# Antibody recognition of a *Bradyrhizobium* helix-turn-helix domain

A helical surface that mixes long, charged side chains with small polar and aliphatic ones poses a difficult chemical problem. A binder must cover the nonpolar patches while replacing the water it strips from the polar groups beside them. Here the surface belongs to a helix-turn-helix domain-containing protein from *Bradyrhizobium*, and the binder is an antibody Fv.

Target sequence: MDQQKLDRAIGRRLKTLRTQAGMTLNELAGRSGVSRAMIGRVERAQSSATAALLNKLCAALDVTLSDVVALAEKPPERLVRLGG

Starting Fv: VH: EVQLVESGAEVKKPGASVKVSCKASGYIDLLIAMHWVRQAPGQRLEWMGWILYINSNTKYSQKFQDRVTITRDTSASTAYMELSSLRSEDTAIYYCARTEDPYVRPDSDSDSPFLLYWGQGTLVTVSS VL: QSALTQPASVSGSPGQSITISCTGTSSDIGDGNSVSWFQQHPGKAPKLMLYDASKRPSGVSSRFSGSKSGNTASLTISGLQAEDEADYYCSSRSSDSKWVFGGGTKLTVL

In silico complex, binder last:
Amino acid sequence: MDQQKLDRAIGRRLKTLRTQAGMTLNELAGRSGVSRAMIGRVERAQSSATAALLNKLCAALDVTLSDVVALAEKPPERLVRLGG
Amino acid sequence: EVQLVESGAEVKKPGASVKVSCKASGYIDLLIAMHWVRQAPGQRLEWMGWILYINSNTKYSQKFQDRVTITRDTSASTAYMELSSLRSEDTAIYYCARTEDPYVRPDSDSDSPFLLYWGQGTLVTVSS
Amino acid sequence: QSALTQPASVSGSPGQSITISCTGTSSDIGDGNSVSWFQQHPGKAPKLMLYDASKRPSGVSSRFSGSKSGNTASLTISGLQAEDEADYYCSSRSSDSKWVFGGGTKLTVL
Repeated sequence: MDQQKLDRAIGRRLKTLRTQAGMTLNELAGRSGVSRAMIGRVERAQSSATAALLNKLCAALDVTLSDVVALAEKPPERLVRLGG
Repeated sequence: EVQLVESGAEVKKPGASVKVSCKASGYIDLLIAMHWVRQAPGQRLEWMGWILYINSNTKYSQKFQDRVTITRDTSASTAYMELSSLRSEDTAIYYCARTEDPYVRPDSDSDSPFLLYWGQGTLVTVSS
Repeated sequence: QSALTQPASVSGSPGQSITISCTGTSSDIGDGNSVSWFQQHPGKAPKLMLYDASKRPSGVSSRFSGSKSGNTASLTISGLQAEDEADYYCSSRSSDSKWVFGGGTKLTVL
């Protein structure tokens, strides 16, 4: 997976995790210490996130960095549709 | 198409507990939340809580937080809602509802999850 | 904590348009949160009709539309049909990652 494709997958996963937990961008910024603007850029894949920045976001979301990266690279069960 | 199948109707006495299960057909999904919503006869929908599958974190309604426990089976796509210290006013239909799979709907730009799939409901009757 | 406010009932004749309101606070409807609308026929589970205030899931008729302004969301049903007679609920995220439903609106088609 090239870097741009990986950045899009990570950003989408972070947005999904944030929204499923019912957090606004402002709430995640407060918990993570990452600015609202930077979180938005990362979610939209307009900036590549460093490992340090991802660790802050993952800690605030109560997931591991490996969970986010693994889901971005290998979404196995989510691509298999039941009955169709 | 995801189907949510809940366990069968239950009759309980006051003071007992009930545990309702909700099984998704087909596959294990870690990027979803499962919600529990109840409806007493002739009454409005009441949100009880949610569980995130990826980390099993929960959030509960303040009304139910002292009596409700929501869990999931880490080896299956089954969620559970347990309500303890039952009273007659807990007689209701209990629904599970889950959010949409982000991979099935790649064009979603929603900033909040929405409850697309609903179980058939489990009637719990509490009588003395 | 606070329930979203909906009218208890609304009625209309076949072919007309009707609108159901859902009013909350800045911390639920007006704080950038998504609003969902559900249709519930007697004895059935709720069905999602709209999400994000105005977006329709696949398979929902374009007769159902929605909007949000300030702390109020609206569901509009155009070309009213007999099968639209049901209870309608709005929902939104409330403060601290919790959810809230409106009290429900019974739609009668005359």

All structures are models, and every verdict on binding is a prediction drawn from them rather than a measurement. Numbering is sequential along each chain. Antibody residues carry the prefix HC (heavy chain) or LC (light chain), and unprefixed residues belong to the target.

Each trial is compared with the template, the best design up to that point. Replacements come in pairs, so their individual contributions can only be inferred.

## Trial 1: HC Y27R and HC P113W

With HC Y27R and HC P113W, computed binding goes down. The tyrosine in CDR-H1 lies against R78, whereas the arginine, in a different pose, meets R81, where like charges may repel. In CDR-H3, the tryptophan keeps the proline's contact with T19 and reaches G22 and the M23 backbone, but gives up Q20. The starting design remains the template.

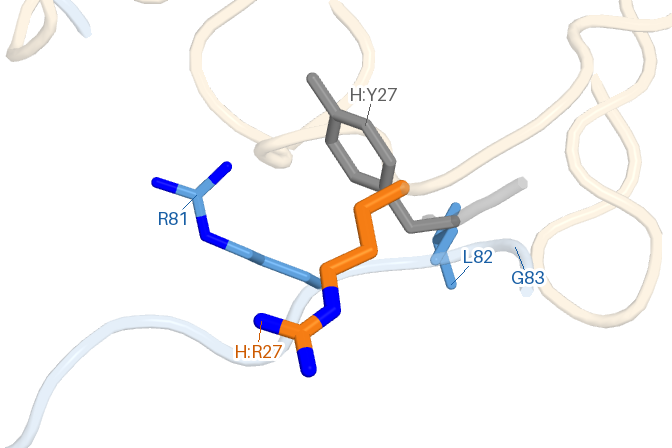
HC Y27R near R81 and L82, with the old binder laid onto the new pose; in close-ups, old side chains are gray, new ones orange and target residues blue. Throughout, dashed lines are the polar contacts of just the one model drawn; the text counts only contacts that most of the models share.

## Trial 2: HC A33L and HC N57E

HC A33L and HC N57E send computed binding sharply down, leaving no reliable model of the complex. In the template, HC A33 grazes Q20 and HC N57, in CDR-H2, hydrogen bonds to D62. Leucine may crowd the first site, while glutamate would face another carboxylate at the second.

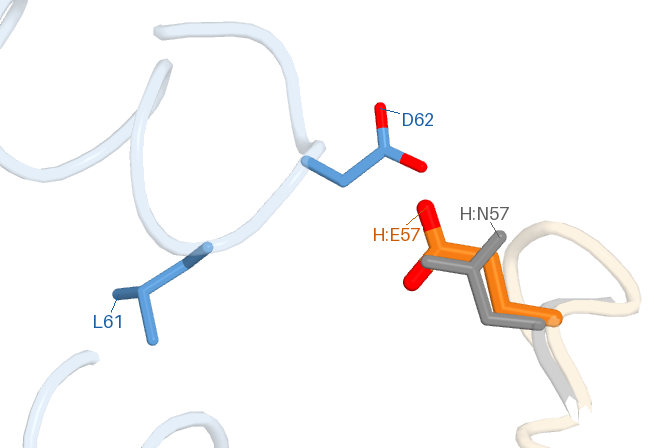
HC N57E beside L61 and D62, laid onto the template's pose.

## Trial 3: HC T99D and HC Y103F

After HC T99D and HC Y103F, computed binding goes far down, and the pose is uncertain. The threonine hydrogen bonds to Q20, and aspartate would bring a charge to this neutral contact. The tyrosine lies among R13, R78 and L79, hydrogen bonding to R13 and the L71 backbone. Phenylalanine retains the ring but has no polar group to offer.

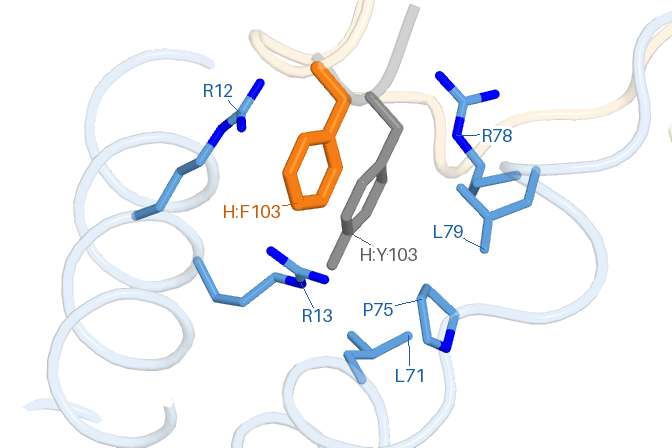
HC Y103F among R13, L71, R78 and L79, laid onto the template's pose.

## Trial 4: HC S112K and LC R93E

The pair HC S112K and LC R93E takes computed binding steeply down, with no dependable pose. LC R93, in CDR-L3, forms a salt bridge with E27 and a hydrogen bond to the G22 backbone. Reversing its charge would plausibly cost both. The serine only brushes T19, so the lysine's effect is harder to judge.

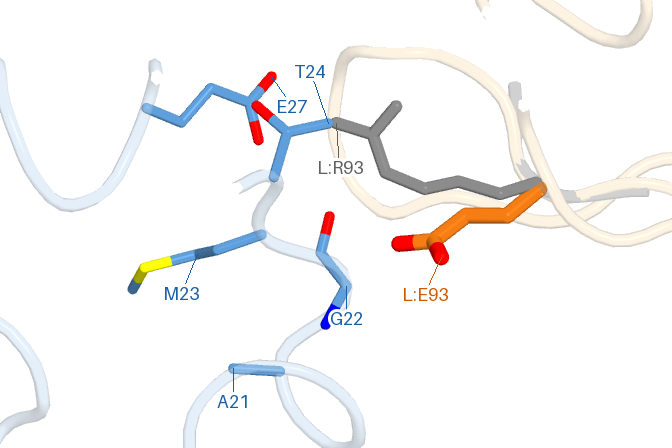
LC R93E near G22 and E27, laid onto the template's pose.

## Trial 5: HC L31P and HC D101H

When HC L31P accompanies HC D101H, computed binding goes down heavily and the Fv cannot be placed with confidence. The leucine nestles against R13, L17 and L71, and its backbone hydrogen bonds to Q20. Proline would shorten that nonpolar reach and constrain the backbone. HC D101 has no persistent target contact to lose.

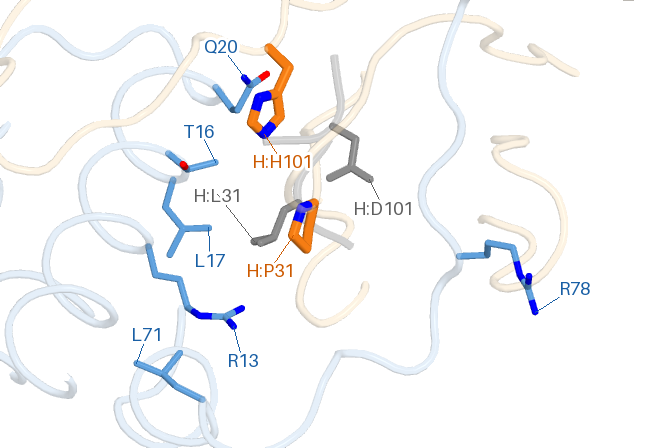
HC L31P and HC D101H with R13, T16, L17, Q20 and L71.

## Trial 6: HC N57Y and HC S110R

Combining HC N57Y with HC S110R drives computed binding far down, without a trustworthy pose. Tyrosine is probably too long to reproduce the asparagine's hydrogen bond to D62. The serine sits at the edge of K15, where arginine would bring positive charges together.

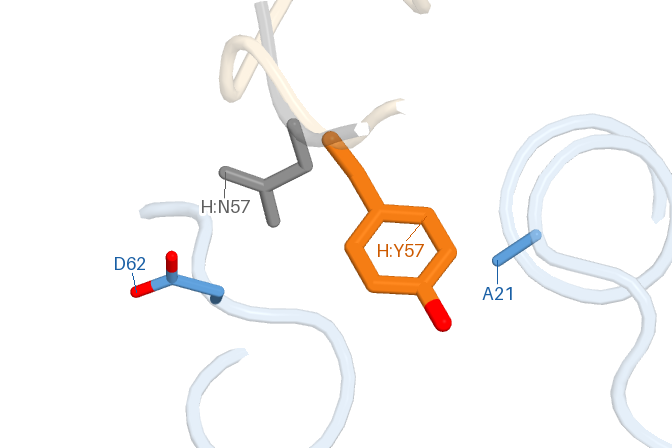
HC N57Y near A21 and D62.

## Trial 7: HC Y27I and HC L52Y

For HC Y27I with HC L52Y, computed binding goes sharply down, and the binding mode is unresolved. Isoleucine removes the ring that rests on R78. Tyrosine, meanwhile, may be too bulky for the place the CDR-H2 leucine occupies against Q20 and A21.

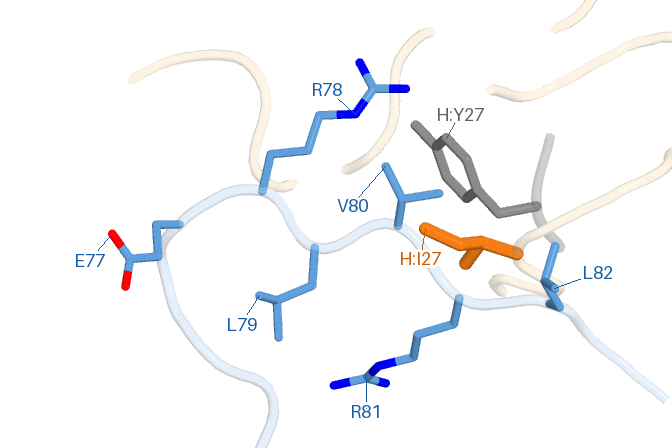
HC Y27I beside the target segment from E77 to L82.

## Trial 8: HC N55K and LC S97N

HC N55K and LC S97N bring computed binding down. The heavy-chain asparagine's hydrogen bond to the D62 backbone gives way to glancing lysine contacts, with no salt bridge despite the nearby D62 and D67. LC N97 still bonds to the A21 backbone but loses the serine's close fit against G22. As the pose shifts, HC N57 also releases D62 and HC W50 leaves A21.

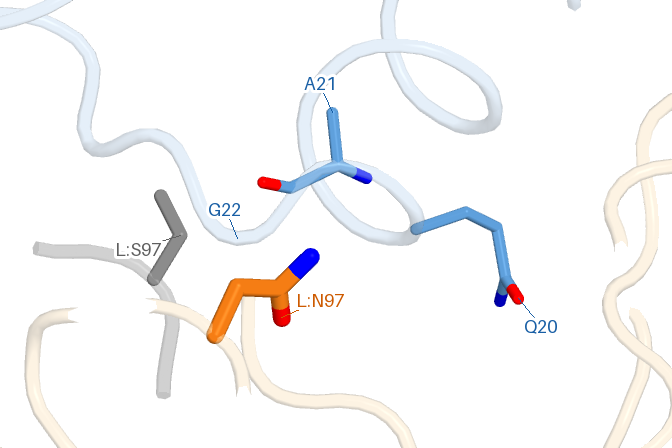
LC S97N with Q20, A21 and G22.

## Trial 9: HC E100P and HC P113V

With HC E100P and HC P113V, computed binding goes up. HC position 100 only skims Q20 before and after, and the valine keeps T19 while losing the proline's contact with Q20. The gains appear elsewhere in a shifted pose: the backbones of HC A33 and HC D109 bond to Q20 and K15, respectively, and HC D111 settles against T19. Relocating a proline may reshape CDR-H3 favorably. This design becomes the template.

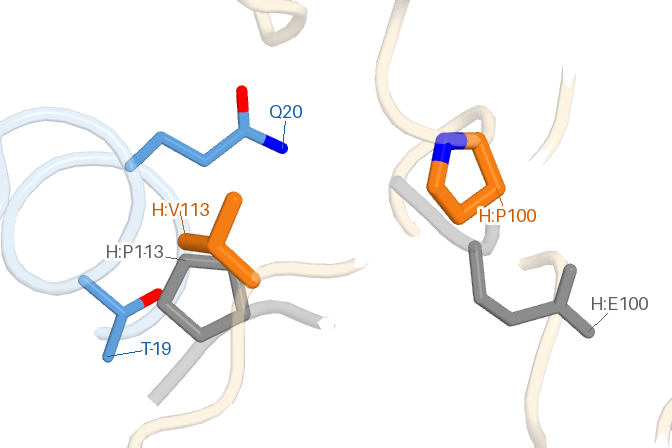
HC P113V and HC E100P beside T19 and Q20.

## Trial 10: HC N57T and HC S112T

Under HC N57T and HC S112T, computed binding goes down. HC T57 preserves the hydrogen bond to D62, while HC T112 loses the serine's faint contact with T19. The HC L31 backbone also lets go of Q20. These small differences do not clearly explain the decline.

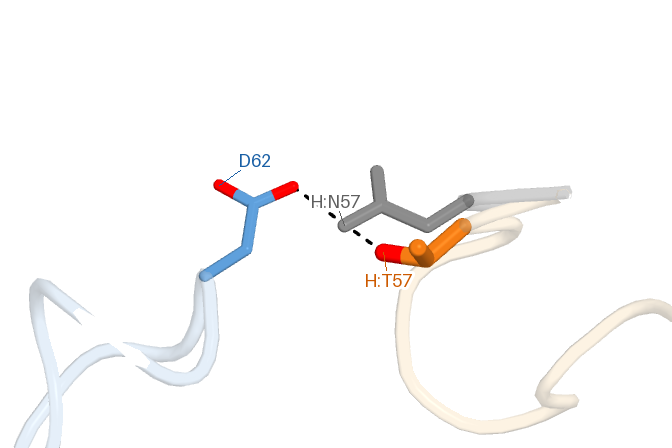
HC N57T facing D62.

## Trial 11: HC V104E and HC R105I

HC V104E together with HC R105I moves computed binding down. Neither original CDR-H3 residue holds a steady target contact, nor does the glutamate. In a shifted pose, R12 gains bonds to the HC I105 and HC P102 backbones and a salt bridge with HC D107. However, HC D109 loses K15, LC R93 loses E27 and LC S97 loses its bond to G22, apparently a poor exchange.

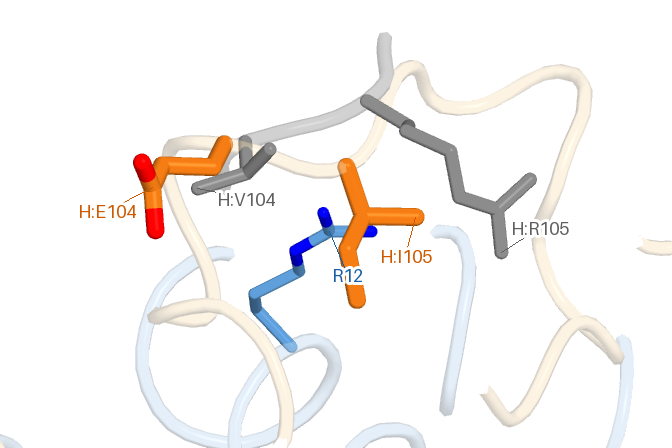
HC V104E and HC R105I near R12, with the old binder laid onto the new pose.

## Trial 12: HC Y27F and HC L52F

On making HC Y27F and HC L52F, computed binding goes down. HC F27 loses the tyrosine's slight contact with E77. HC F52 presses against L17, Q20 and A21, which the leucine only grazes in this template, yet the contacts gained in trial 9 disappear. The larger ring may fit locally at its neighbors' expense.

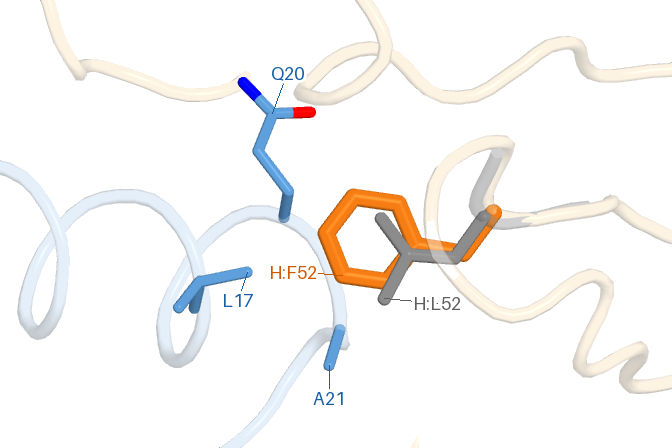
HC L52F against L17, Q20 and A21.

## Trial 13: HC I32Y and HC Y103E

With HC I32Y and HC Y103E, computed binding goes up. HC position 32 remains at the fringe of Q20. HC Y103, which in this template lies against P76, becomes a glutamate that forms a salt bridge with R13. The pose shifts, and HC D29 pairs with R13 too. Charge complementarity plausibly outweighs the losses, which include contact between HC I54 and L17. Both replacements join the template.

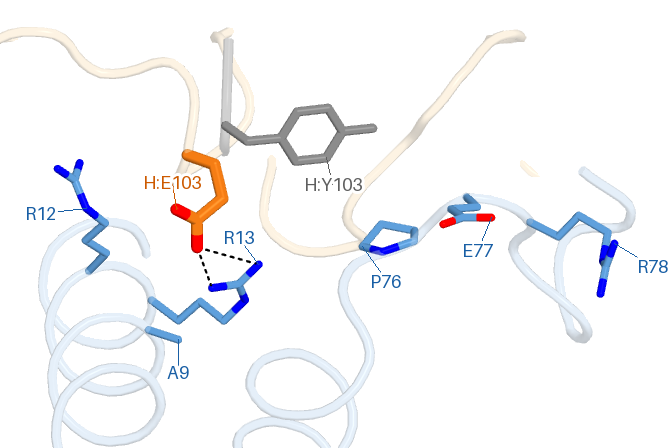
HC Y103E with R12, R13 and P76.

## Trial 14: HC L31F and HC P102E

HC L31F and HC P102E take computed binding down. Phenylalanine adds T16 to the leucine's contacts, and glutamate forms salt bridges with R12 and R13. Against this, the proline's backbone bond to R12 and contact with T16 vanish, and HC D29 loses R13 as the pose moves. Another acid may simply compete for an arginine that already has partners.

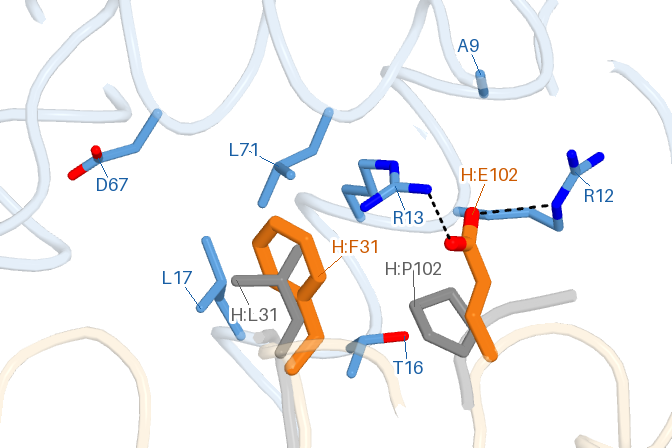
HC L31F and HC P102E among R12, R13, T16, L17 and L71.

## Trial 15: HC N55I and HC R105G

Following HC N55I and HC R105G, computed binding goes far down. Isoleucine reaches V63 but cannot make the asparagine's hydrogen bond, here to the L61 backbone. Glycine removes a positive charge near K15, but the backbone bond to R12 goes too, perhaps because the loop loosens. In the shifted pose, HC E103 gains a salt bridge with R12, while HC L31 leaves L17, HC L52 leaves A21 and HC D29 leaves R13.

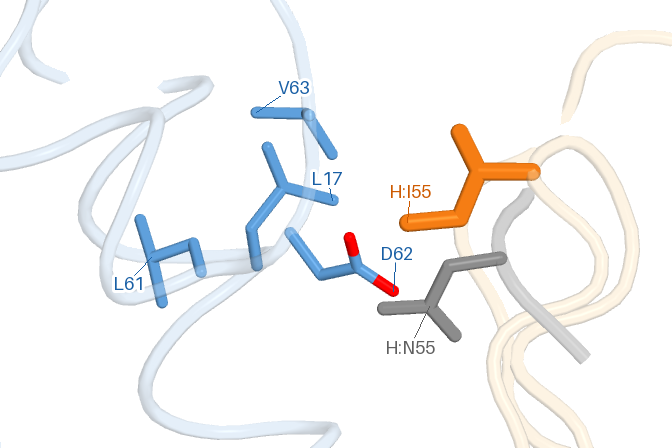
HC N55I near L61, D62 and V63.

## Trial 16: HC T99I and HC S110D

When HC T99I is paired with HC S110D, computed binding goes up. The serine bonds to K15 through its backbone, whereas the aspartate forms a salt bridge with that lysine, bonds to R18 through its backbone and touches L25. An acid seems well matched to this basic patch. Isoleucine lacks the threonine hydroxyl, but its backbone bonds to Q20. The shifted pose brings HC Y32 onto T16 and Q20, although HC D29 parts from R13 and HC L52 from Q20 and A21. This design is the new template.

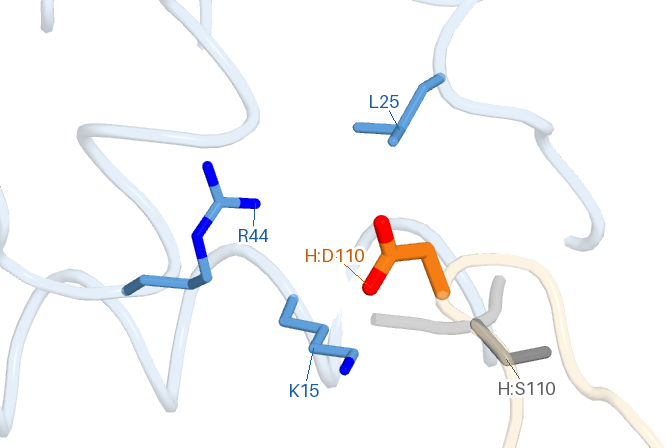
HC S110D with K15, L25 and R44, the old binder laid onto the new pose.

## Trial 17: HC L52K and HC P100V

HC L52K and HC P100V send computed binding steeply down, and no credible pose emerges. The leucine now rests on L17, a poor environment for a charged amine. The proline scarcely meets Q20, so any cost of replacing it probably comes through loop shape. The template stands.

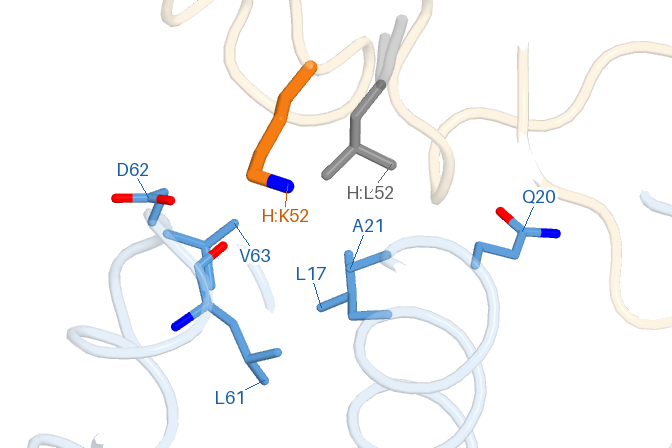
HC L52K near L17, Q20, A21 and V63.

## The resulting design

The best design comes from trial 16 and carries HC I32Y, HC T99I, HC E100P, HC Y103E, HC S110D and HC P113V, with the light chain unchanged. Its interface is confidently modeled, and its computed binding is far above that of the start.

Final Fv: VH: EVQLVESGAEVKKPGASVKVSCKASGYIDLLYAMHWVRQAPGQRLEWMGWILYINSNTKYSQKFQDRVTITRDTSASTAYMELSSLRSEDTAIYYCARIPDPEVRPDSDDDSVFLLYWGQGTLVTVSS VL: QSALTQPASVSGSPGQSITISCTGTSSDIGDGNSVSWFQQHPGKAPKLMLYDASKRPSGVSSRFSGSKSGNTASLTISGLQAEDEADYYCSSRSSDSKWVFGGGTKLTVL

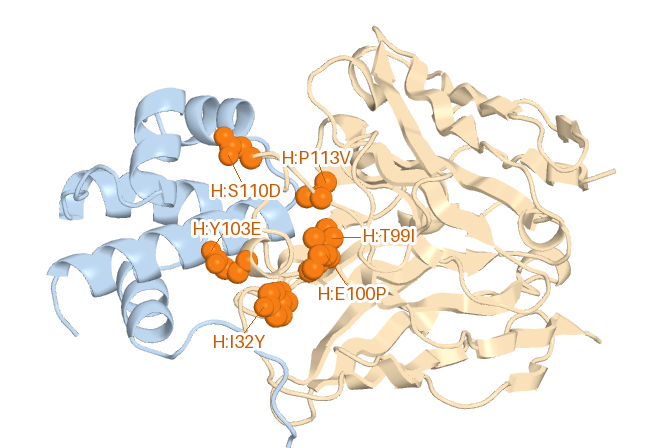
The final complex, with the target pale blue, the binder pale orange and side chains that differ from the start as orange spheres.

## What this target asks of a binder

The predictions favor acidic CDR-H3 residues along the target's basic helix: HC D110 at K15, HC D111 at R18, and HC E103 near R12 and R13. The nonpolar patch formed by L17, V63 and L71 suits the aliphatic HC L31, HC L52 and HC I54. Q20 is held by backbone hydrogen bonds from HC A33 and HC I99, with the HC Y32 ring alongside.

At the edges, the models favor the short amides HC N55 and HC N57 at D62, the small LC S97 at the A21–G22 turn, and the positive LC R93 opposite E27. Prolines at HC 100 and HC 102 probably help shape the loop.

Since every replacement is tested with a partner, the cautions are provisional. The predictions disfavor like charges facing each other, aromatic or charged residues at HC 52, loss of the HC Y27 tyrosine, and new contacts that displace established ones.